# Mutating a nanobody against an Alcaligenaceae antitoxin domain protein

The target is the antitoxin Xre/MbcA/ParS-like toxin-binding domain-containing protein from Alcaligenaceae.

Target sequence: MLERSREVTMEEEGWLSVAELTELIGLNSAHPHTELGEWIREWRVFLINHNGINYFPAYGLNHESGWRPREALKSILEIIADTKDGWGLAYWFRSNSSFLGGRRLQDVLAADPELVIAAARDEMEGVPHG

Starting nanobody: QVQLVESGGGLVQAGGSLRLSCTASGRDFSKDSLAWFRQAPGKEREFLATVVETLGVTYYMDSVKGRFTISRDKGKNTVYLQMDSLKPEDTAVYYCTAYNNRDGGKEYWGQGTQVTVSS

Modelled complex:
């Protein structure tokens, strides 16, 4: 059950291993492993662990800025991470949203980050239905 | 009055093990990212490992992966660094740190504990 959902998520393109991401960061940074560790510690990026390997969402990283996390991702994590771990976030970003006309949250993040932030706020407002 | 206190440092022979502890007090640290850094004499401070419990992840620098293990005691606001297969180049002052993005990005540091690995 859960393993099938994780397999489908990983089969989609757009996940970078630690090795791949640190190589890309290293094109513009002398200390890519340290920077990545700091980004994780500071909630600027999330990751999933799949079969013992850490993977990072390419859609949350800005290749034009040296593969640094998109600023909106930090805002989204501040809103929603208390309710979702890394896999929960991966599934959420893969999901479709009415704020996005049925498009996936991960597909809109780069072009219209404010809509994705709004979707995160809406997700948290919907949790305490009475 | 927030305080992080490291302990468990000392002198050990190469190949040996130590377990560092860091106890945080003065507020609720249950949602903080907890991490270990070290600084050898004359070198820059080096990030080693972090545990981000809300995300369900740990992350290690390659230089310590497989030898060091970060872990957390959820009930005691304590983070540990188990250090195995120690080498002379692991000699440094080891610091624990806590970071909470929602607390204005405030970062707390311990005083450090000395680890010395003799050859």
């Amino acid at each position: 059950m859960l393993e099938r959902s994780r397999e489908v998520t990983m089969e989609e393109e757009g996940w970078l291993s630690v090795a791949e991401l640190t190589e890309l960061i290293g094109l513009n940074s002398a200390h890519p492993h340290t920077e990545l560790g700091e980004w994780i510690r500071e909630w600027r990026v999330f990751l999933i662990n799949h079969n013992g390997i850490n993977y990072f969402p390419a859609y949350g990283l800005n290749h034009e800025s040296g593969w640094r996390p998109r600023e909106a991702l930090k805002s989204i994590l501040e809103i929603i991470a208390d309710t979702k771990d890394g896999w929960g976030l991966a599934y959420w970003f893969r999901s479709n949203s009415s704020f996005l006309g049925g498009r996936r949250l991960q597909d809109v993040l780069a072009a219209d980050p404010e809509l994705v932030i709004a979707a995160a706020r809406d997700e948290m407002e919907g949790v305490p239905h009475g | 009055q927030v305080q992080l206190v490291e302990s468990g440092g000392g002198l050990v022979q190469a190949g040996g093990s130590l377990r560092l502890s860091c106890t945080a007090s003065g507020r609720d640290f249950s949602k903080d990212s907890l991490a270990w850094f070290r600084q050898a004499p004359g070198k820059e401070r080096e990030f080693l490992a972090t545990v981000v419990e809300t995300l369900g992840v740990t992350y290690y620098m390659d230089s310590v992966k497989g030898r060091f293990t970060i872990s957390r005691d959820k009930g005691k606001n304590t983070v540990y660094l188990q250090m195995d297969s120690l080498k002379p180049e692991d000699t440094a002052v080891y610091y624990c740190t806590a970071y909470n993005n929602r607390d204005g990005g405030k970062e707390y540091w311990g005083q450090g504990t000395q680890v010395t690995v003799s050859s």

All structures and effects described here were computed, and none has been confirmed by experiment.

## CDR3 beside target W43

The first mutant, N101L in the binder's CDR3 (numbering is sequential along each chain), was predicted to strengthen binding. The asparagine had rested against target W43 and E78 without hydrogen bonding to either. Leucine kept those neighbours and also reached target K74 and L77. Elsewhere, binder L55 met target W43, and binder Y59 gained a hydrogen bond to the backbone of target H33. Removing an unpaired amide from beside an aromatic ring may have helped, as may these more distant adjustments. N101L became the running best.

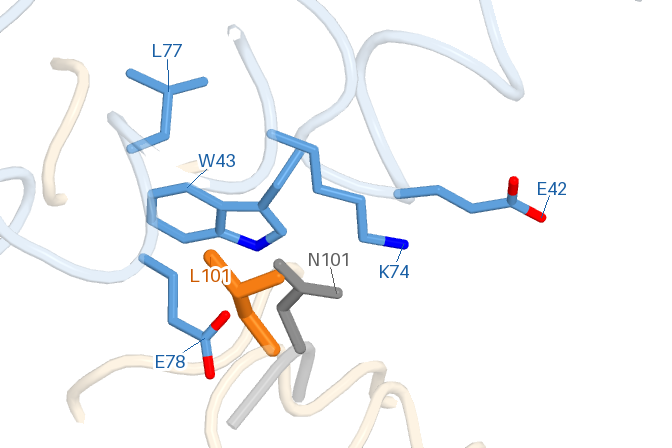
Binder mutation N101L near target W43, K74, L77 and E78, with the old side chain gray, the new one orange and target residues blue. Dashes in these pictures mark polar contacts in a single prediction; only those that persist from model to model count as bonds in the text.

## The CDR2 face

With Y59I, the modelled interaction got much weaker, and the complex could not be placed reliably. The binder's tyrosine had lain across target L36, G37 and I40 while bonding to the H33 backbone. Isoleucine is hydrophobic but has neither the flat ring nor the hydroxyl, which probably left this helical surface poorly covered.

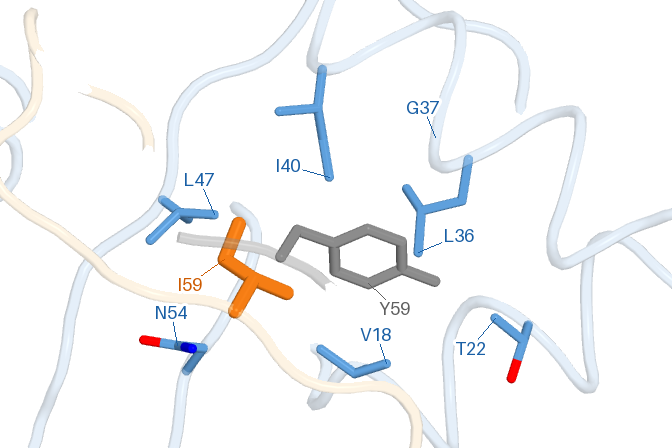
Binder mutation Y59I, shown with target V18, L36, G37 and I40.

L55H was predicted to weaken binding sharply. The binder's leucine had touched target W43 and F46, and its backbone had hydrogen bonded to that of target G86. Histidine retained only F46. Binder Y99 also shifted from target W43 to R41, and binder V52 met target I40. A polar imidazole seems a poor match for these aromatic neighbours.

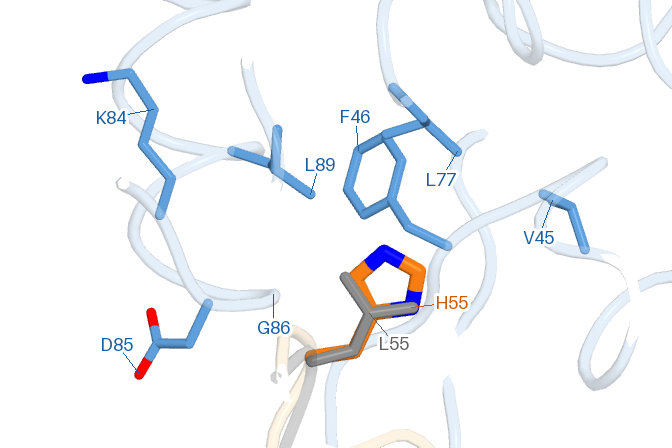
Binder mutation L55H, shown with target V45, F46, G86 and L89.

T54V also made the modelled interaction far weaker. Valine is nearly the same shape as threonine and still touched target W43, so the local contacts do not explain the drop. Further away, binder Y59 lost its bond to the target's H33 backbone. The threonine hydroxyl might help shape CDR2, but that is conjecture.

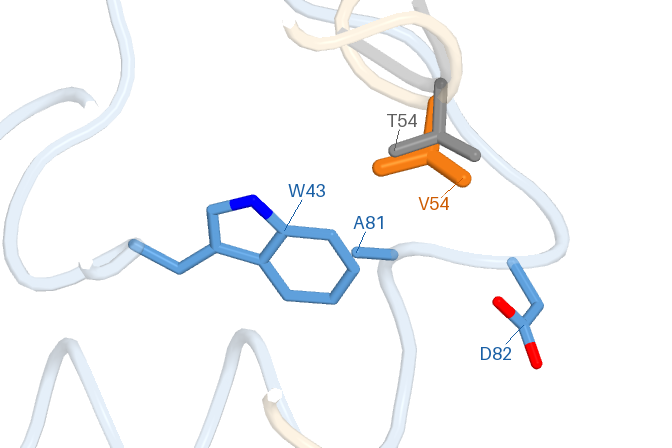
Binder mutation T54V, shown with target W43, A81 and D82.

## Around target R41 and W43

A large loss in predicted binding followed T97K. The binder's threonine had only grazed target R41, and lysine put a second positive charge close to that arginine. R41 lost its salt bridge with binder E107 and its contact with binder A35, meeting binder T50 instead. Charge repulsion probably pushed it out of a favourable arrangement.

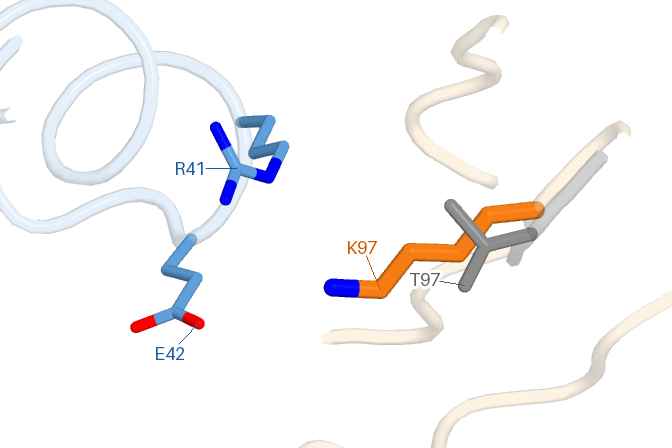
Binder mutation T97K, shown with target R41 and E42.

L101F weakened the modelled interaction. Phenylalanine stayed against target W43 and E78 but missed K74 and L77, which the leucine had reached. Binder L55 parted from W43, and the hydrogen bonds from binder Y59 and R102 to the backbones of target H33 and E78 disappeared. The rigid ring may have been too bulky to let the surrounding loops settle. Leucine stayed in the running best.

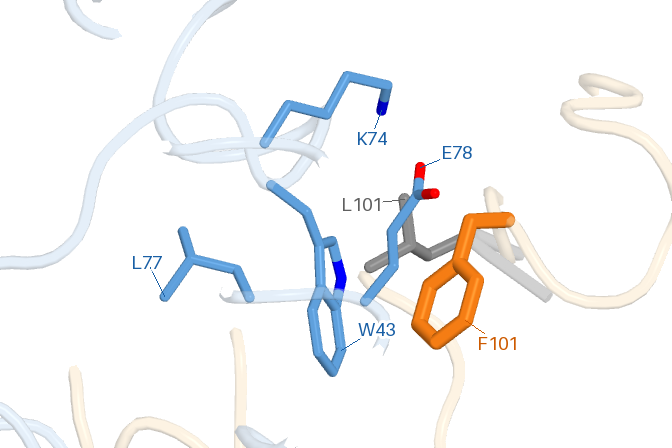
Binder mutation L101F, shown with target W43, K74, L77 and E78.

For T50E, the prediction was much weaker binding. The binder's threonine had sat at the edge of contact with target I40 and R41. Glutamate pressed against both and hydrogen bonded to the R41 backbone, but formed no salt bridge. Despite some new contacts nearby, binder K31 lost its salt bridge to target D82, binder A35 left R41, and binder L101 left target K74. Burying a carboxylate without a charged partner may have cost more than the added contacts returned.

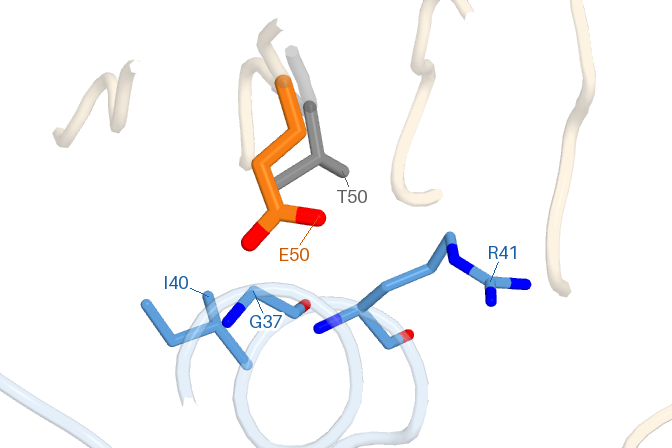
Binder mutation T50E, shown with target G37, I40 and R41.

The modelled interaction became far weaker with A35V. Like alanine, the valine touched target R41. Binder V57 and Y99 picked up target I48 and R41 respectively, while binder Y59 lost its bond to target H33 and binder M61 slipped off target T34. The extra methyl groups may have tilted the nanobody away from that end of the helix.

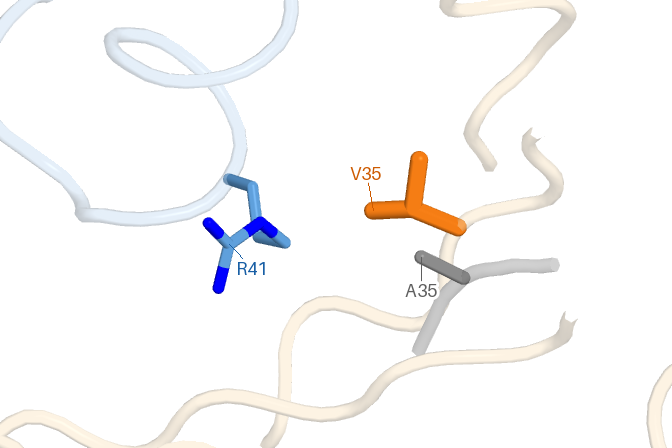
Binder mutation A35V, shown with target R41.

## CDR2 between the target's helix and loops

V57L was predicted to weaken binding greatly. Valine had touched target L47, and the longer leucine reached target F46 as well. Binder L55, however, moved off F46 and toward target A81. Binder T58 lost its backbone hydrogen bond to target N54, and binder Y59 lost its bond to target H33. The leucine appears to have taken its neighbour's space and disturbed the loop.

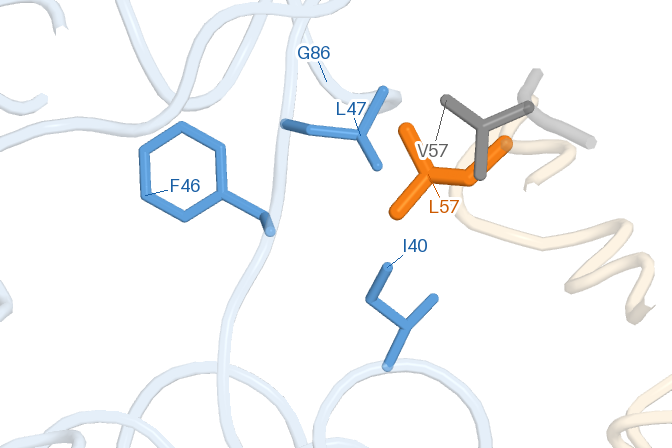
Binder mutation V57L, shown with target I40, F46, L47 and G86.

Y59P left the modelled interaction much weaker, with no dependable binding orientation. Proline could not reproduce the tyrosine's reach over target L36, G37 and I40 or its bond to H33. It also lacks a backbone NH, so it may have distorted the binder's strand.

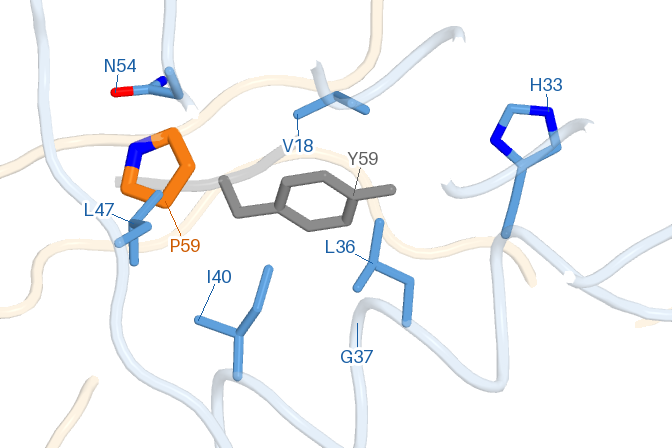
Binder mutation Y59P, shown with target H33, L36, G37 and I40.

Predicted binding fell steeply with Y59N too, and the pose was again uncertain. Asparagine can hydrogen bond, but it is probably too short to reach target H33 and too polar for L36 and I40. Together, the substitutions at binder position 59 suggest that neither hydrophobicity nor polarity alone replaces tyrosine.

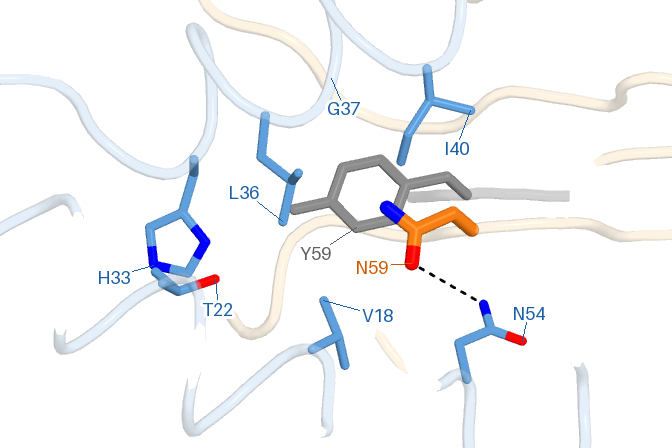
Binder mutation Y59N, shown with target H33, L36, G37 and I40.

L55W made the modelled interaction stronger. Tryptophan kept the leucine's contacts with target W43 and F46, along with the backbone bond to G86. It also spread against target V45, L47, L77, D85, G86 and L89. Binder T50 and V57 engaged target I40 and I48, although binder Y99 left W43. The broad indole seems to have filled a largely hydrophobic pocket that leucine had only partly occupied. The running best now carried L55W and N101L.

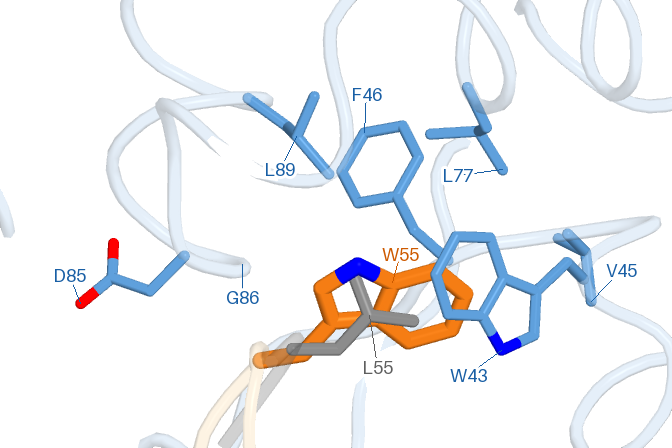
Binder mutation L55W, shown with target W43, V45, F46, L77 and L89.

## CDR3 along target E78 and D82

R102G left predicted binding essentially unchanged. The binder's arginine had formed a salt bridge with target D82, whereas glycine made no lasting contact, and binder T50 drew away from target I40. Salt bridges exposed to water often contribute little, which may have been the case here. The running best kept R102.

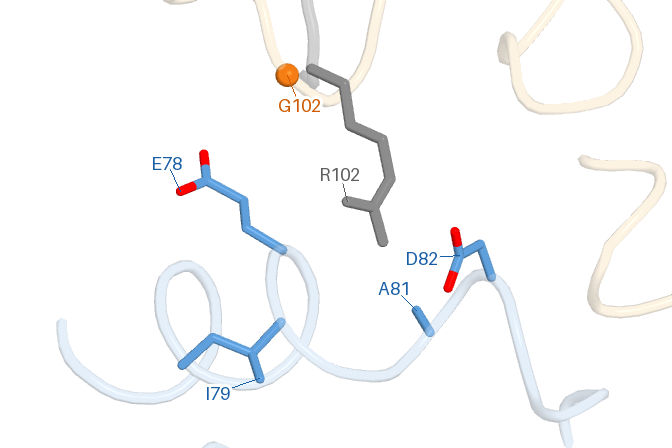
Binder mutation R102G, shown with target E78, I79, A81 and D82.

L101G was predicted to strengthen binding. With W55 present, the binder's leucine had been touching only target W43 and E78, and glycine scarcely brushed them. The gains lay elsewhere: binder K31 and W55 hydrogen bonded to the backbones of target D82 and A81, and binder Y99 returned to W43, while W55 gave up target L77. Removing the side chain may have let the neighbouring residues settle closer, which suggests that leucine's own contacts were dispensable in this setting. G101 joined W55 in the running best.

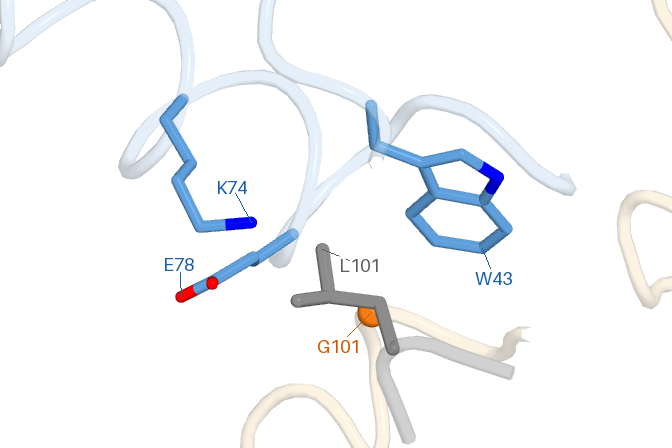
Binder mutation L101G, shown with target W43, K74 and E78.

## CDR2 beside target G86

The reversion W55L made the modelled interaction far weaker. Tryptophan had nestled among target W43, V45, F46, L47, A81 and L89 and bonded to the A81 backbone. Leucine kept the backbone bond to G86 but otherwise touched only target L77. Binder K31, V57 and T58 also lost interactions with target D82, I48 and N54, and new contacts from binder N100 and R102 evidently did not compensate. The indole probably steadied the surrounding interface as well as filling its pocket, and it was retained.

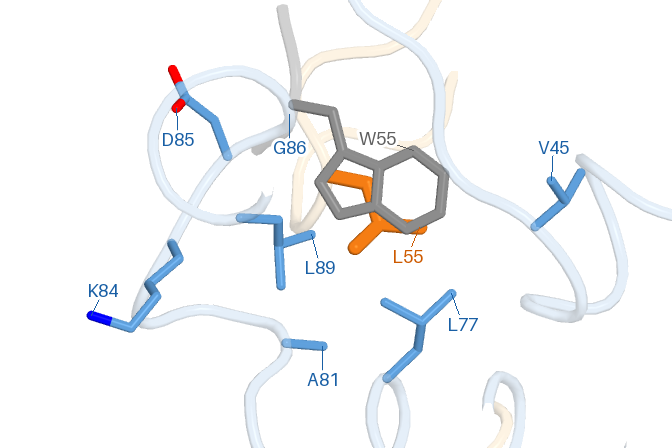
Binder mutation W55L, shown with target V45, L77, A81, G86 and L89.

## What this target wants from a binder

The best design overall differed from the start by L55W and N101G. Its modelled interaction was much stronger than the starting nanobody's, and its interface was predicted with confidence.

Final nanobody: QVQLVESGGGLVQAGGSLRLSCTASGRDFSKDSLAWFRQAPGKEREFLATVVETWGVTYYMDSVKGRFTISRDKGKNTVYLQMDSLKPEDTAVYYCTAYNGRDGGKEYWGQGTQVTVSS

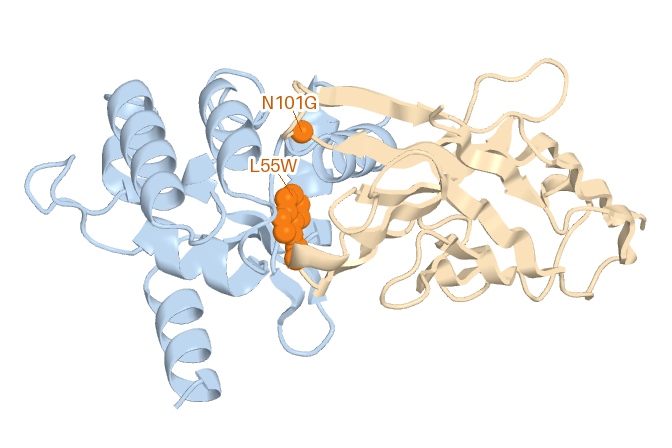
The whole final complex, with the target pale blue, the binder pale orange and the side chains that differ from the start shown as orange spheres.

The predictions favour two aromatic anchors in CDR2. Tryptophan at binder position 55 fills the pocket lined by target W43, V45, F46, L47, A81 and L89 and bonds to the target's backbone. Tyrosine at 59 covers target V18, L36, G37 and I40 and bonds to H33. Smaller residues at either position fared worse. Nearby, threonine at 54 and valine at 57 were preferred over even close chemical relatives.

Around target R41, the models favour small side chains at binder positions 35, 50 and 97, leaving room for the arginine to meet binder S33, F37 and Y99 and pair with E107. Added bulk or charge at those small positions is best avoided, especially a positive charge beside R41.

In CDR3, the predictions favour glycine at 101 when W55 is present, and disfavour a bulky ring there. Position 102 appears more tolerant, since its salt bridge could be removed with little effect. Across the interface, an added contact tended to be a poor trade when it displaced a neighbour's hydrogen bond or salt bridge.